The target is the DNA repair protein RadC from Xanthomonadaceae.

Target sequence: MAEQQNDSNTLYVKGPRRRYTPACADTIHAAARLLVEARVQRGESFVEPATAQAYFRDKLGGAEREIFATAFLDTRHRLITYAEIFMGSIDGAEVHPREIVKAALRHNAAAVIVAHNHPSGDVTPSAADRVVTARVKQALALVDVRMIDHVIVGGNQTLSMAAAGQV

Starting minibinder sequence: GDSEEEEKKMVKEIAKLLRDLAKMFLDEDDVFEVMRLWIKRKMGGDEEMQKKYMKVVKKIYKFYKRNGVFPDIDDEDVLFFLLDN

Structure prediction before any mutation:
Amino acid sequence: MAEQQNDSNTLYVKGPRRRYTPACADTIHAAARLLVEARVQRGESFVEPATAQAYFRDKLGGAEREIFATAFLDTRHRLITYAEIFMGSIDGAEVHPREIVKAALRHNAAAVIVAHNHPSGDVTPSAADRVVTARVKQALALVDVRMIDHVIVGGNQTLSMAAAGQV
Amino acid sequence: GDSEEEEKKMVKEIAKLLRDLAKMFLDEDDVFEVMRLWIKRKMGGDEEMQKKYMKVVKKIYKFYKRNGVFPDIDDEDVLFFLLDN
């Protein structure tokens, strides 16, 4: 009885000497990031929560430190640019709304989606997350930039704070 | 629209935004940078109008810092002073 390798569960790359070898995790993650970025380059709208969640999961899902990031969007909610605004220390450096407001104006953004990761993998919003969300939303509103969502990333999981009624 | 009426409207928008920013951001440099970027966005690259309205921003903010209150921009004499070069 011949045992068949299930190639649908294993990805292969062409290695040296014209041989195919199993793709390592880093190669798979890099390919996945390229595919997500290609969809975004086509001008895919971030109105759909799944698009934003996939994008930020790929940007932040492997981070070992807390990173606060922003996607700056045009009037059709297509990505203008991505920026990592802040990398926190364990002692809790704060996100500064002024930096997000300045960046939004520099890029002439109509809207933003903000995101950060929890290195623990737990996507439950903290009290601090809710305070930061409200402060950033209020600051952006002063200059007529809409904050659409705050996405929390924990490894391969995401949570939309807007879907939870917290934006 | 009347050019004079548009200038008065812009000064009122500047004063409102500046007041809100001063309450939210403590750092004067941040307030001015946000105002500069916002004016640039509103003026569509017109550098002369950007400079004009940044002078208005500075006059209002100086008054605020000196007096602890914002100037009364509904007063026509105040508006004239703010728009005067």

All structures and outcomes here are a model's predictions, not experimental measurements.

In the starting binder, the first parent sequence, Asp20 on helix 1 touches target Leu142, and Leu37 on helix 2 rests against target Lys102, Leu105 and Arg106. How does Asp20Thr + Leu37Asn change binding?

Result: It sharply erodes predicted binding, and the parent sequence stays. No reliable bound arrangement emerges. Polar asparagine probably suits the hydrocarbon surface of those target side chains poorly, though the two mutations are not separated.

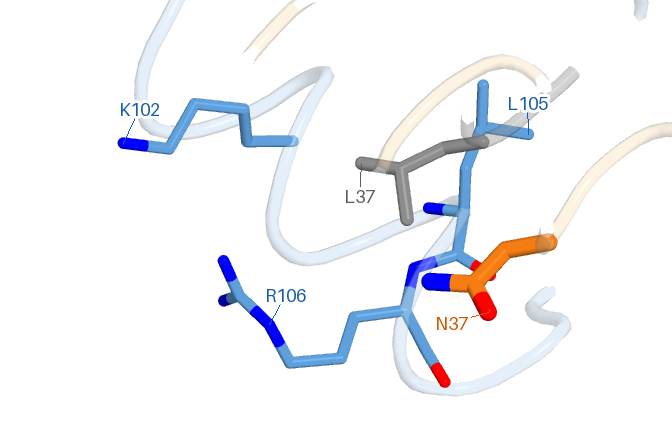
Leu37Asn, with the old side chain in gray, the new one in orange, and target Lys102, Leu105 and Arg106 in blue. Here and below, any dashes link polar atoms that lie close in one sampled model; the text follows the consensus of the predictions, so the two can differ.

Binder Leu21, on helix 1, only grazes target Leu142, while Phe25, in the following loop, lies against target Arg98. What verdict describes the effect of Leu21Phe + Phe25Ile?

Result: Decline. The predicted loss is large, and the variant is dropped. Phe21 reaches target Leu142 and Val143, and Ile25 still meets Arg98, so added contact does not guarantee a gain. Crowding at position 21 or the missing ring at 25 could be responsible.

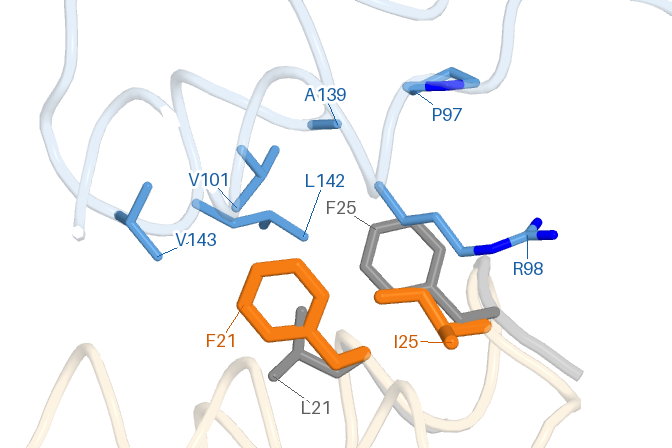
Leu21Phe + Phe25Ile among target residues including Arg98, Leu142 and Val143.

Binder Phe25 contacts target Arg98, and Glu33, on helix 2, lies along target Lys102 and forms salt bridges with it and Arg106. True or false: Phe25Tyr + Glu33Leu boosts affinity?

Result: False; predicted affinity falls steeply, and neither mutation is kept. The binder cannot be placed on the target with confidence. Leucine cannot pair with positive charges, a plausible cost, but the tyrosine may also contribute.

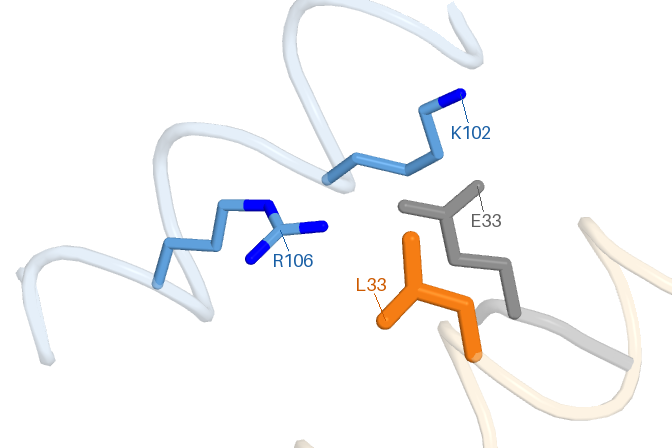
Glu33Leu beside target Lys102 and Arg106.

Binder Val57 sits on helix 3 and has no lasting contact with the target. Is Val57Ala good, bad or neutral news for binding?

Result: Bad news: modelled binding suffers, so valine stays. Ala57 makes no consistent contact either, so the interface does not explain the loss. A smaller side chain may support the binder's own fold less well.

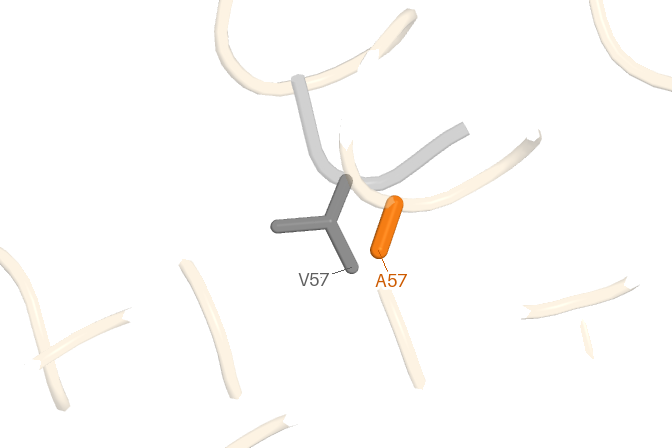
Val57Ala, with no target residue near enough to be drawn.

Binder Leu26, in the loop between helices 1 and 2, also lacks a lasting target contact. Should Leu26Glu be adopted or avoided?

Result: Adopted; it boosts predicted binding, and this variant becomes the parent sequence. Glu26 gains no stable partner, so direct contacts do not account for the improvement. An acid might suit an exposed loop better, or be drawn from a distance to the target's basic residues.

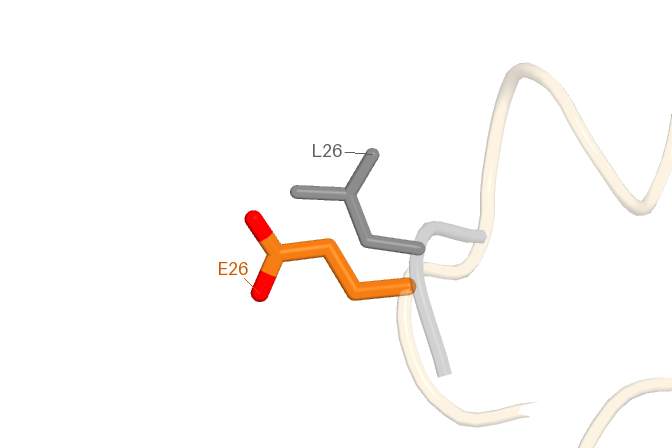
Leu26Glu, with no target residue close enough to show.

Binder Leu37 fits against target Lys102, Leu105 and Arg106. What outcome would you anticipate from Leu37Trp?

Result: A large decline in computed binding, so leucine is retained. Trp37 touches Leu105 and Arg106 but loses Lys102, and binder Glu33 loses its salt bridge to Arg106. The bulky ring seems to fit this spot poorly and to disturb a neighbouring charge pair.

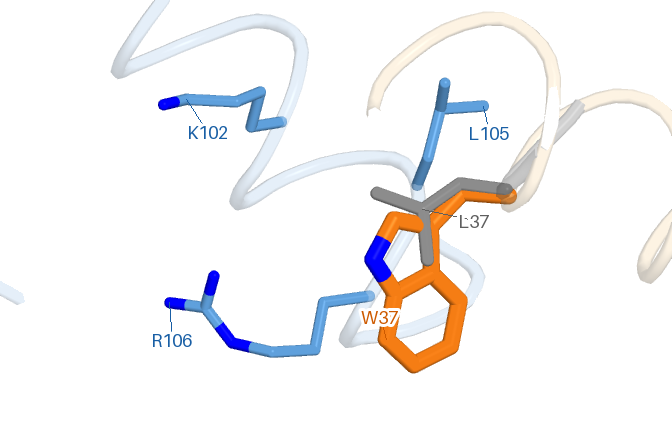
Leu37Trp with target Lys102, Leu105 and Arg106.

The binder's Phe25 lies against positively charged target Arg98. How does Phe25Asp change binding?

Result: It greatly erodes predicted binding and is discarded. Despite its complementary charge, Asp25 hardly reaches Arg98, and binder Met24 loses contact with target Gln138 and Leu142. The broad ring probably gives the arginine a surface to lie on and helps seat the end of helix 1, which a short acid does not.

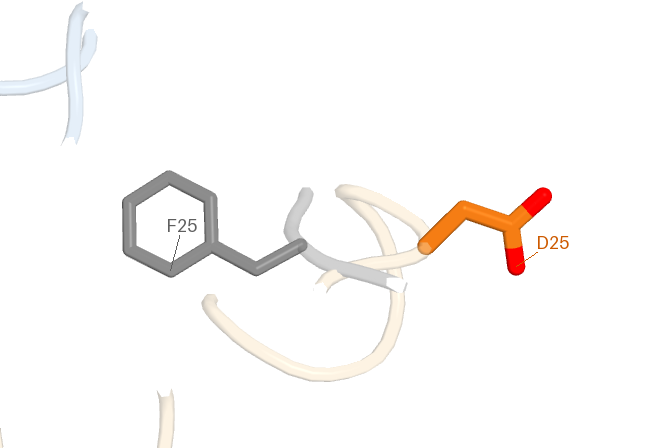
Phe25Asp, with the old binder overlaid on the new pose and no target residue near enough to be drawn.

Binder Asp20 is a charged residue touching the target's nonpolar Leu142. What is the consequence of Asp20Leu?

Result: Decline. Predicted binding weakens, and aspartate stays. Leu20 still touches Leu142, so the contacts give no clear reason. The position may be partly exposed to water, where an acid would be more comfortable than a greasy side chain.

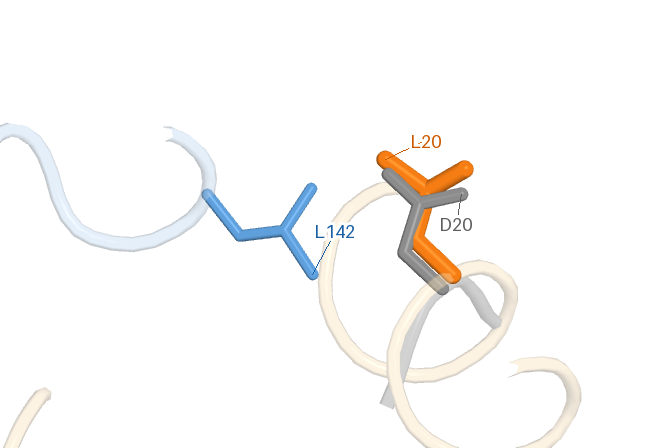
Asp20Leu next to target Leu142.

Binder Phe25 meets target Arg98, and binder Leu37 meets target Lys102, Leu105 and Arg106. True or false: Phe25Tyr + Leu37Phe raises affinity?

Result: False; computed affinity goes far down, and the parent sequence stands. Tyr25 touches Arg98 and Lys102 and forms a hydrogen bond to the Arg98 backbone, while Phe37 keeps only Leu105 and Arg106. Binder Met24 trades target Gln138 for Arg98, and binder Asp30 loses both its packing and its salt bridge with Arg98. The losses apparently outweigh the new hydrogen bond, though neither mutation can be blamed alone.

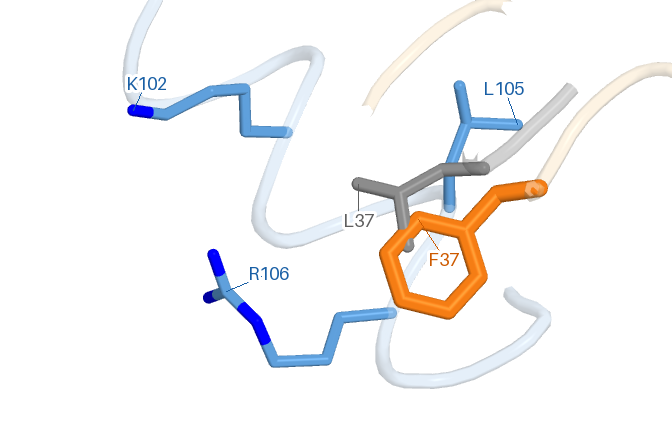
Leu37Phe alongside target Lys102, Leu105 and Arg106.

In the current parent sequence, Glu33 lies along target Lys102 and forms a salt bridge with target Arg106. What kind of news is Glu33Tyr for binding?

Result: Bad news: predicted binding suffers badly, and the mutation is left behind. Tyr33 stays against Lys102 but has no salt bridge, and binder Leu37 loses its own contact with Lys102. This basic patch likely prefers an acid to a large neutral ring.

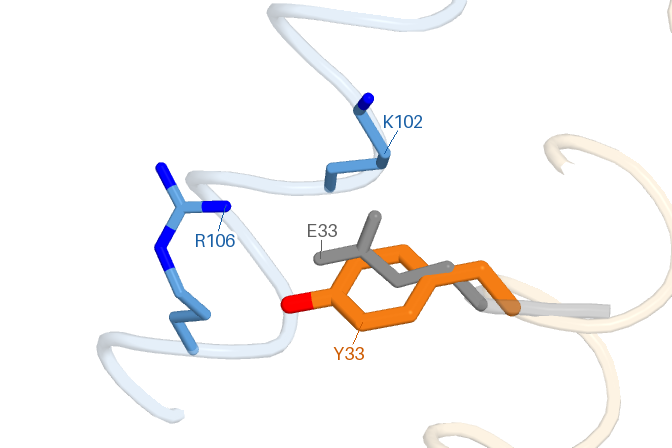
Glu33Tyr near target Lys102 and Arg106.

Binder Leu37 spans target Lys102, Leu105 and Arg106, and valine is a smaller nonpolar alternative. Should Leu37Val be adopted or avoided?

Result: Avoided; modelled binding drops sharply, and no dependable complex is predicted. Valine has less reach and is less favourable in a helix. Together with the tryptophan variant, this suggests that position 37 depends on leucine's size and shape as well as its hydrophobicity.

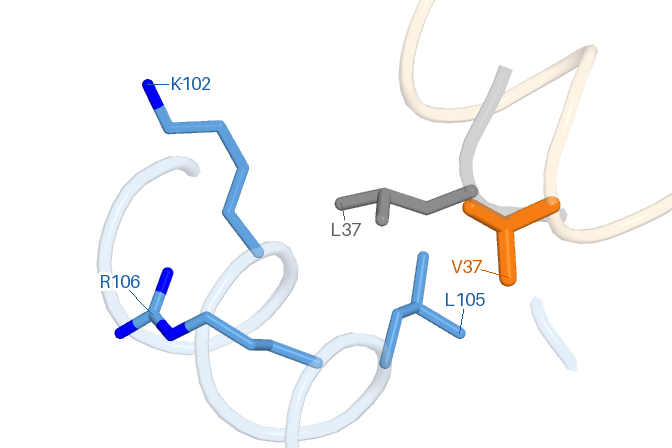
Leu37Val with target Lys102, Leu105 and Arg106.

Binder Leu17, on helix 1, nestles against target Leu142 and Val143. If you tried Leu17Ala, what would you anticipate?

Result: A steep decline in predicted binding, so Leu17 remains. Ala17 has no consistent contact with the target. Its methyl group is probably too short to cover this hydrophobic patch and shield it from water.

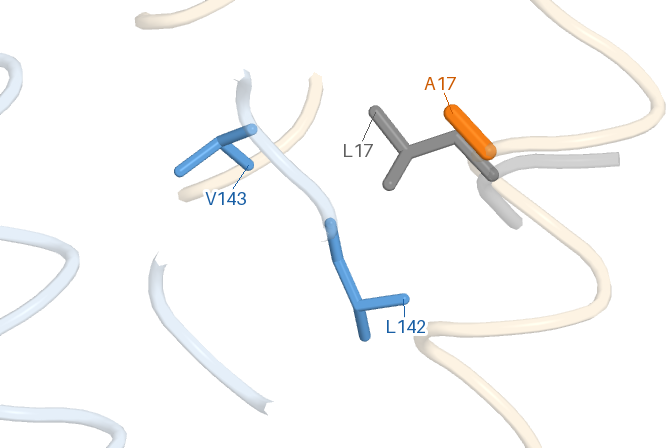
Leu17Ala opposite target Leu142 and Val143.

Binder Lys8 and Lys9 lie early in helix 1, and neither holds a contact with the target. How does Lys8Ile + Lys9Arg change binding?

Result: It leaves predicted binding about as it is, and the lysines are kept. Neither new side chain engages the target in a lasting way, which likely explains why the pair is tolerated.

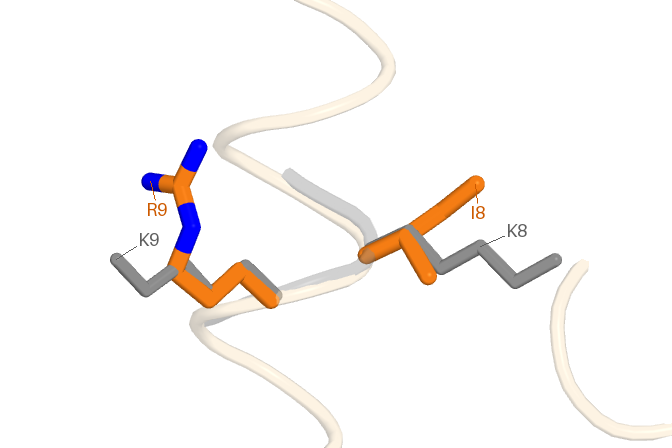
Lys8Ile + Lys9Arg, with no target residue close enough to appear.

Binder Phe25 rests on target Arg98, and Val34, on helix 2, touches target Val101 and Lys102. Which word sums up the effect of Phe25Met + Val34Leu?

Result: Decline. Computed binding is far weaker, and the variant is set aside. Both new residues keep the same partners, and binder Asp30 even ceases to sit near the like charge of target Glu99, so the contacts do not explain the loss. Flexible methionine may be a poor substitute for a ring, or leucine may be too large at position 34.

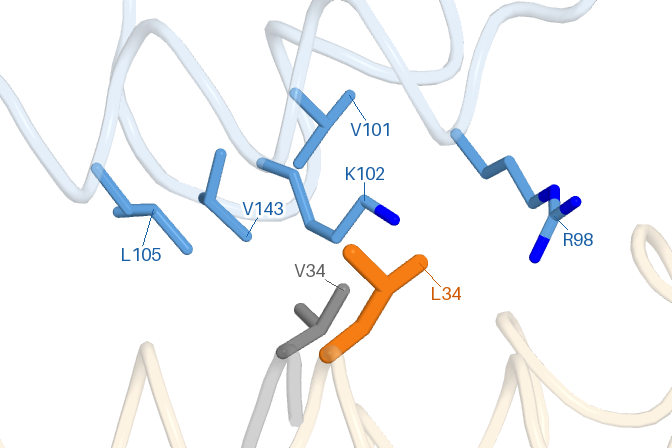
Val34Leu among target Arg98, Val101, Lys102, Leu105 and Val143.

Binder Leu17 contacts target Leu142 and Val143. Binder Arg41, on helix 2, leans on target Leu105 and forms a hydrogen bond to the backbone of target Ala109. True or false: Leu17Phe + Arg41Gly increases affinity?

Result: False; expected affinity falls a long way, and the parent sequence is unchanged. The model finds no trustworthy placement for the binder. Glycine removes a side chain and tends to loosen helices, while phenylalanine may crowd position 17; either or both could matter.

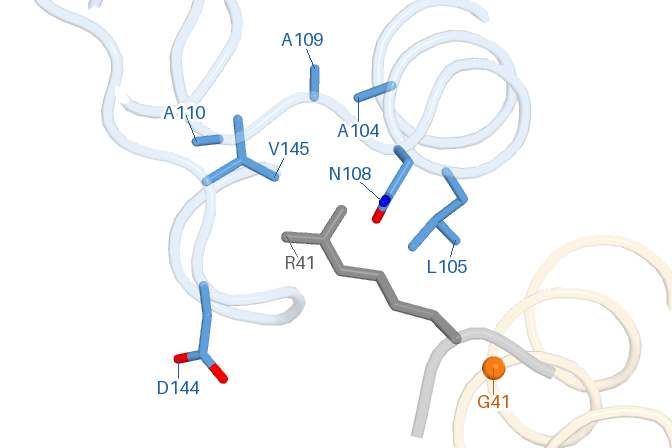
Arg41Gly near target residues including Leu105, Asn108 and Ala109.

Binder Glu33 touches target Lys102 and pairs with target Arg106, while binder Arg41 engages target Leu105 and the Ala109 backbone. Is Glu33Asp + Arg41Val good, bad or neutral news?

Result: Good news: predicted binding rises, and both mutations join Glu26 in the parent sequence. Asp33 still touches Lys102 and now forms its salt bridge there. Val41 gives up the hydrogen bond but sits against target Leu105 and Asn108, and binder Trp38 gains contact with Leu105. Snugger packing around Leu105, the shifted salt bridge or both may underlie the gain.

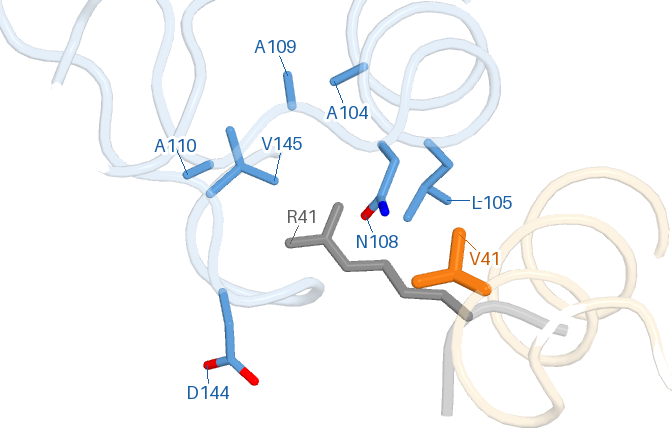
Arg41Val near target residues including Leu105, Asn108 and Ala109.

Binder Leu17 covers target Leu142 and Val143, and binder Asp33 touches and pairs with target Lys102. Should Leu17Ala + Asp33Glu be adopted or avoided?

Result: Avoided; predicted binding drops heavily. Ala17 loses its hold on the target, although Glu33 bridges to both Lys102 and Arg106 and binder Leu21 now rests on Leu142. Since Leu17Ala alone is very costly in the previous parent sequence, it is the likely cause; the separate effect of Asp33Glu is unknown.

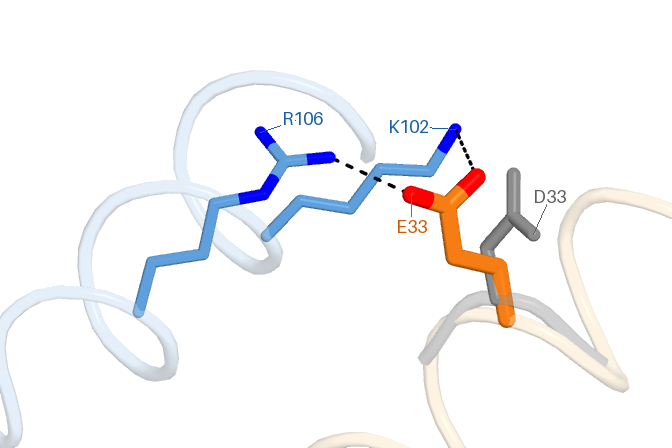
Asp33Glu beside target Lys102 and Arg106.

The best design overall carries Leu26Glu + Glu33Asp + Arg41Val. It is predicted to bind far better than the starting binder, and its interface is modelled with confidence.

Final sequence: GDSEEEEKKMVKEIAKLLRDLAKMFEDEDDVFDVMRLWIKVKMGGDEEMQKKYMKVVKKIYKFYKRNGVFPDIDDEDVLFFLLDN

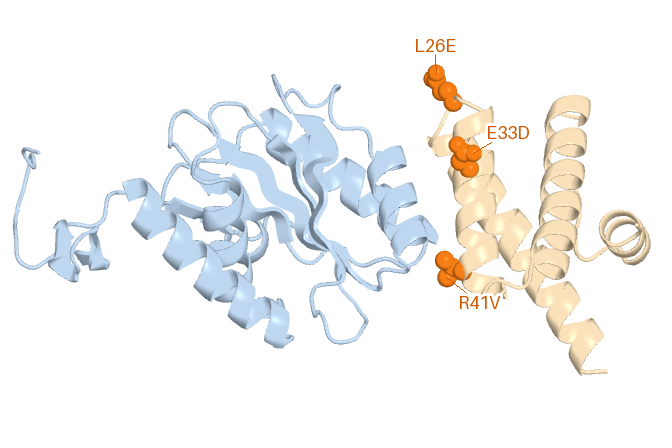
The whole final complex, with the target in pale blue, the binder in pale orange, and the side chains from Leu26Glu + Glu33Asp + Arg41Val as orange spheres.

For this target, the predictions favour well-fitted nonpolar side chains with acids alongside. On binder helix 1, Leu17 supplies the reach to cover target Leu142 and Val143, Met24 lies across target Gln138, Ala139 and Leu142, and position 20 does better as aspartate than leucine. On helix 2, Val34, Leu37 and Trp38 cover the surface around target Val101, Leu105 and Val143, with leucine preferred at 37 over both valine and tryptophan. Compact Val41 extends that surface to target Asn108 and is favoured together with Asp33.

The target's basic Arg98 and Lys102 are met by binder Phe25, Asp30 and an acid at position 33. Every variant that replaces Phe25 or removes the charge at 33 fares far worse, though most carry a second mutation. Positions 24, 30 and 38 are never varied, so their roles rest on modelled contacts alone. Outside the direct interface, glutamate is favoured over leucine at 26, and valine over alanine at 57. The predictions argue against trimming Leu17, resizing Leu37, replacing Phe25 or neutralising position 33, and against assuming that an added hydrogen bond or salt bridge will make up for lost packing.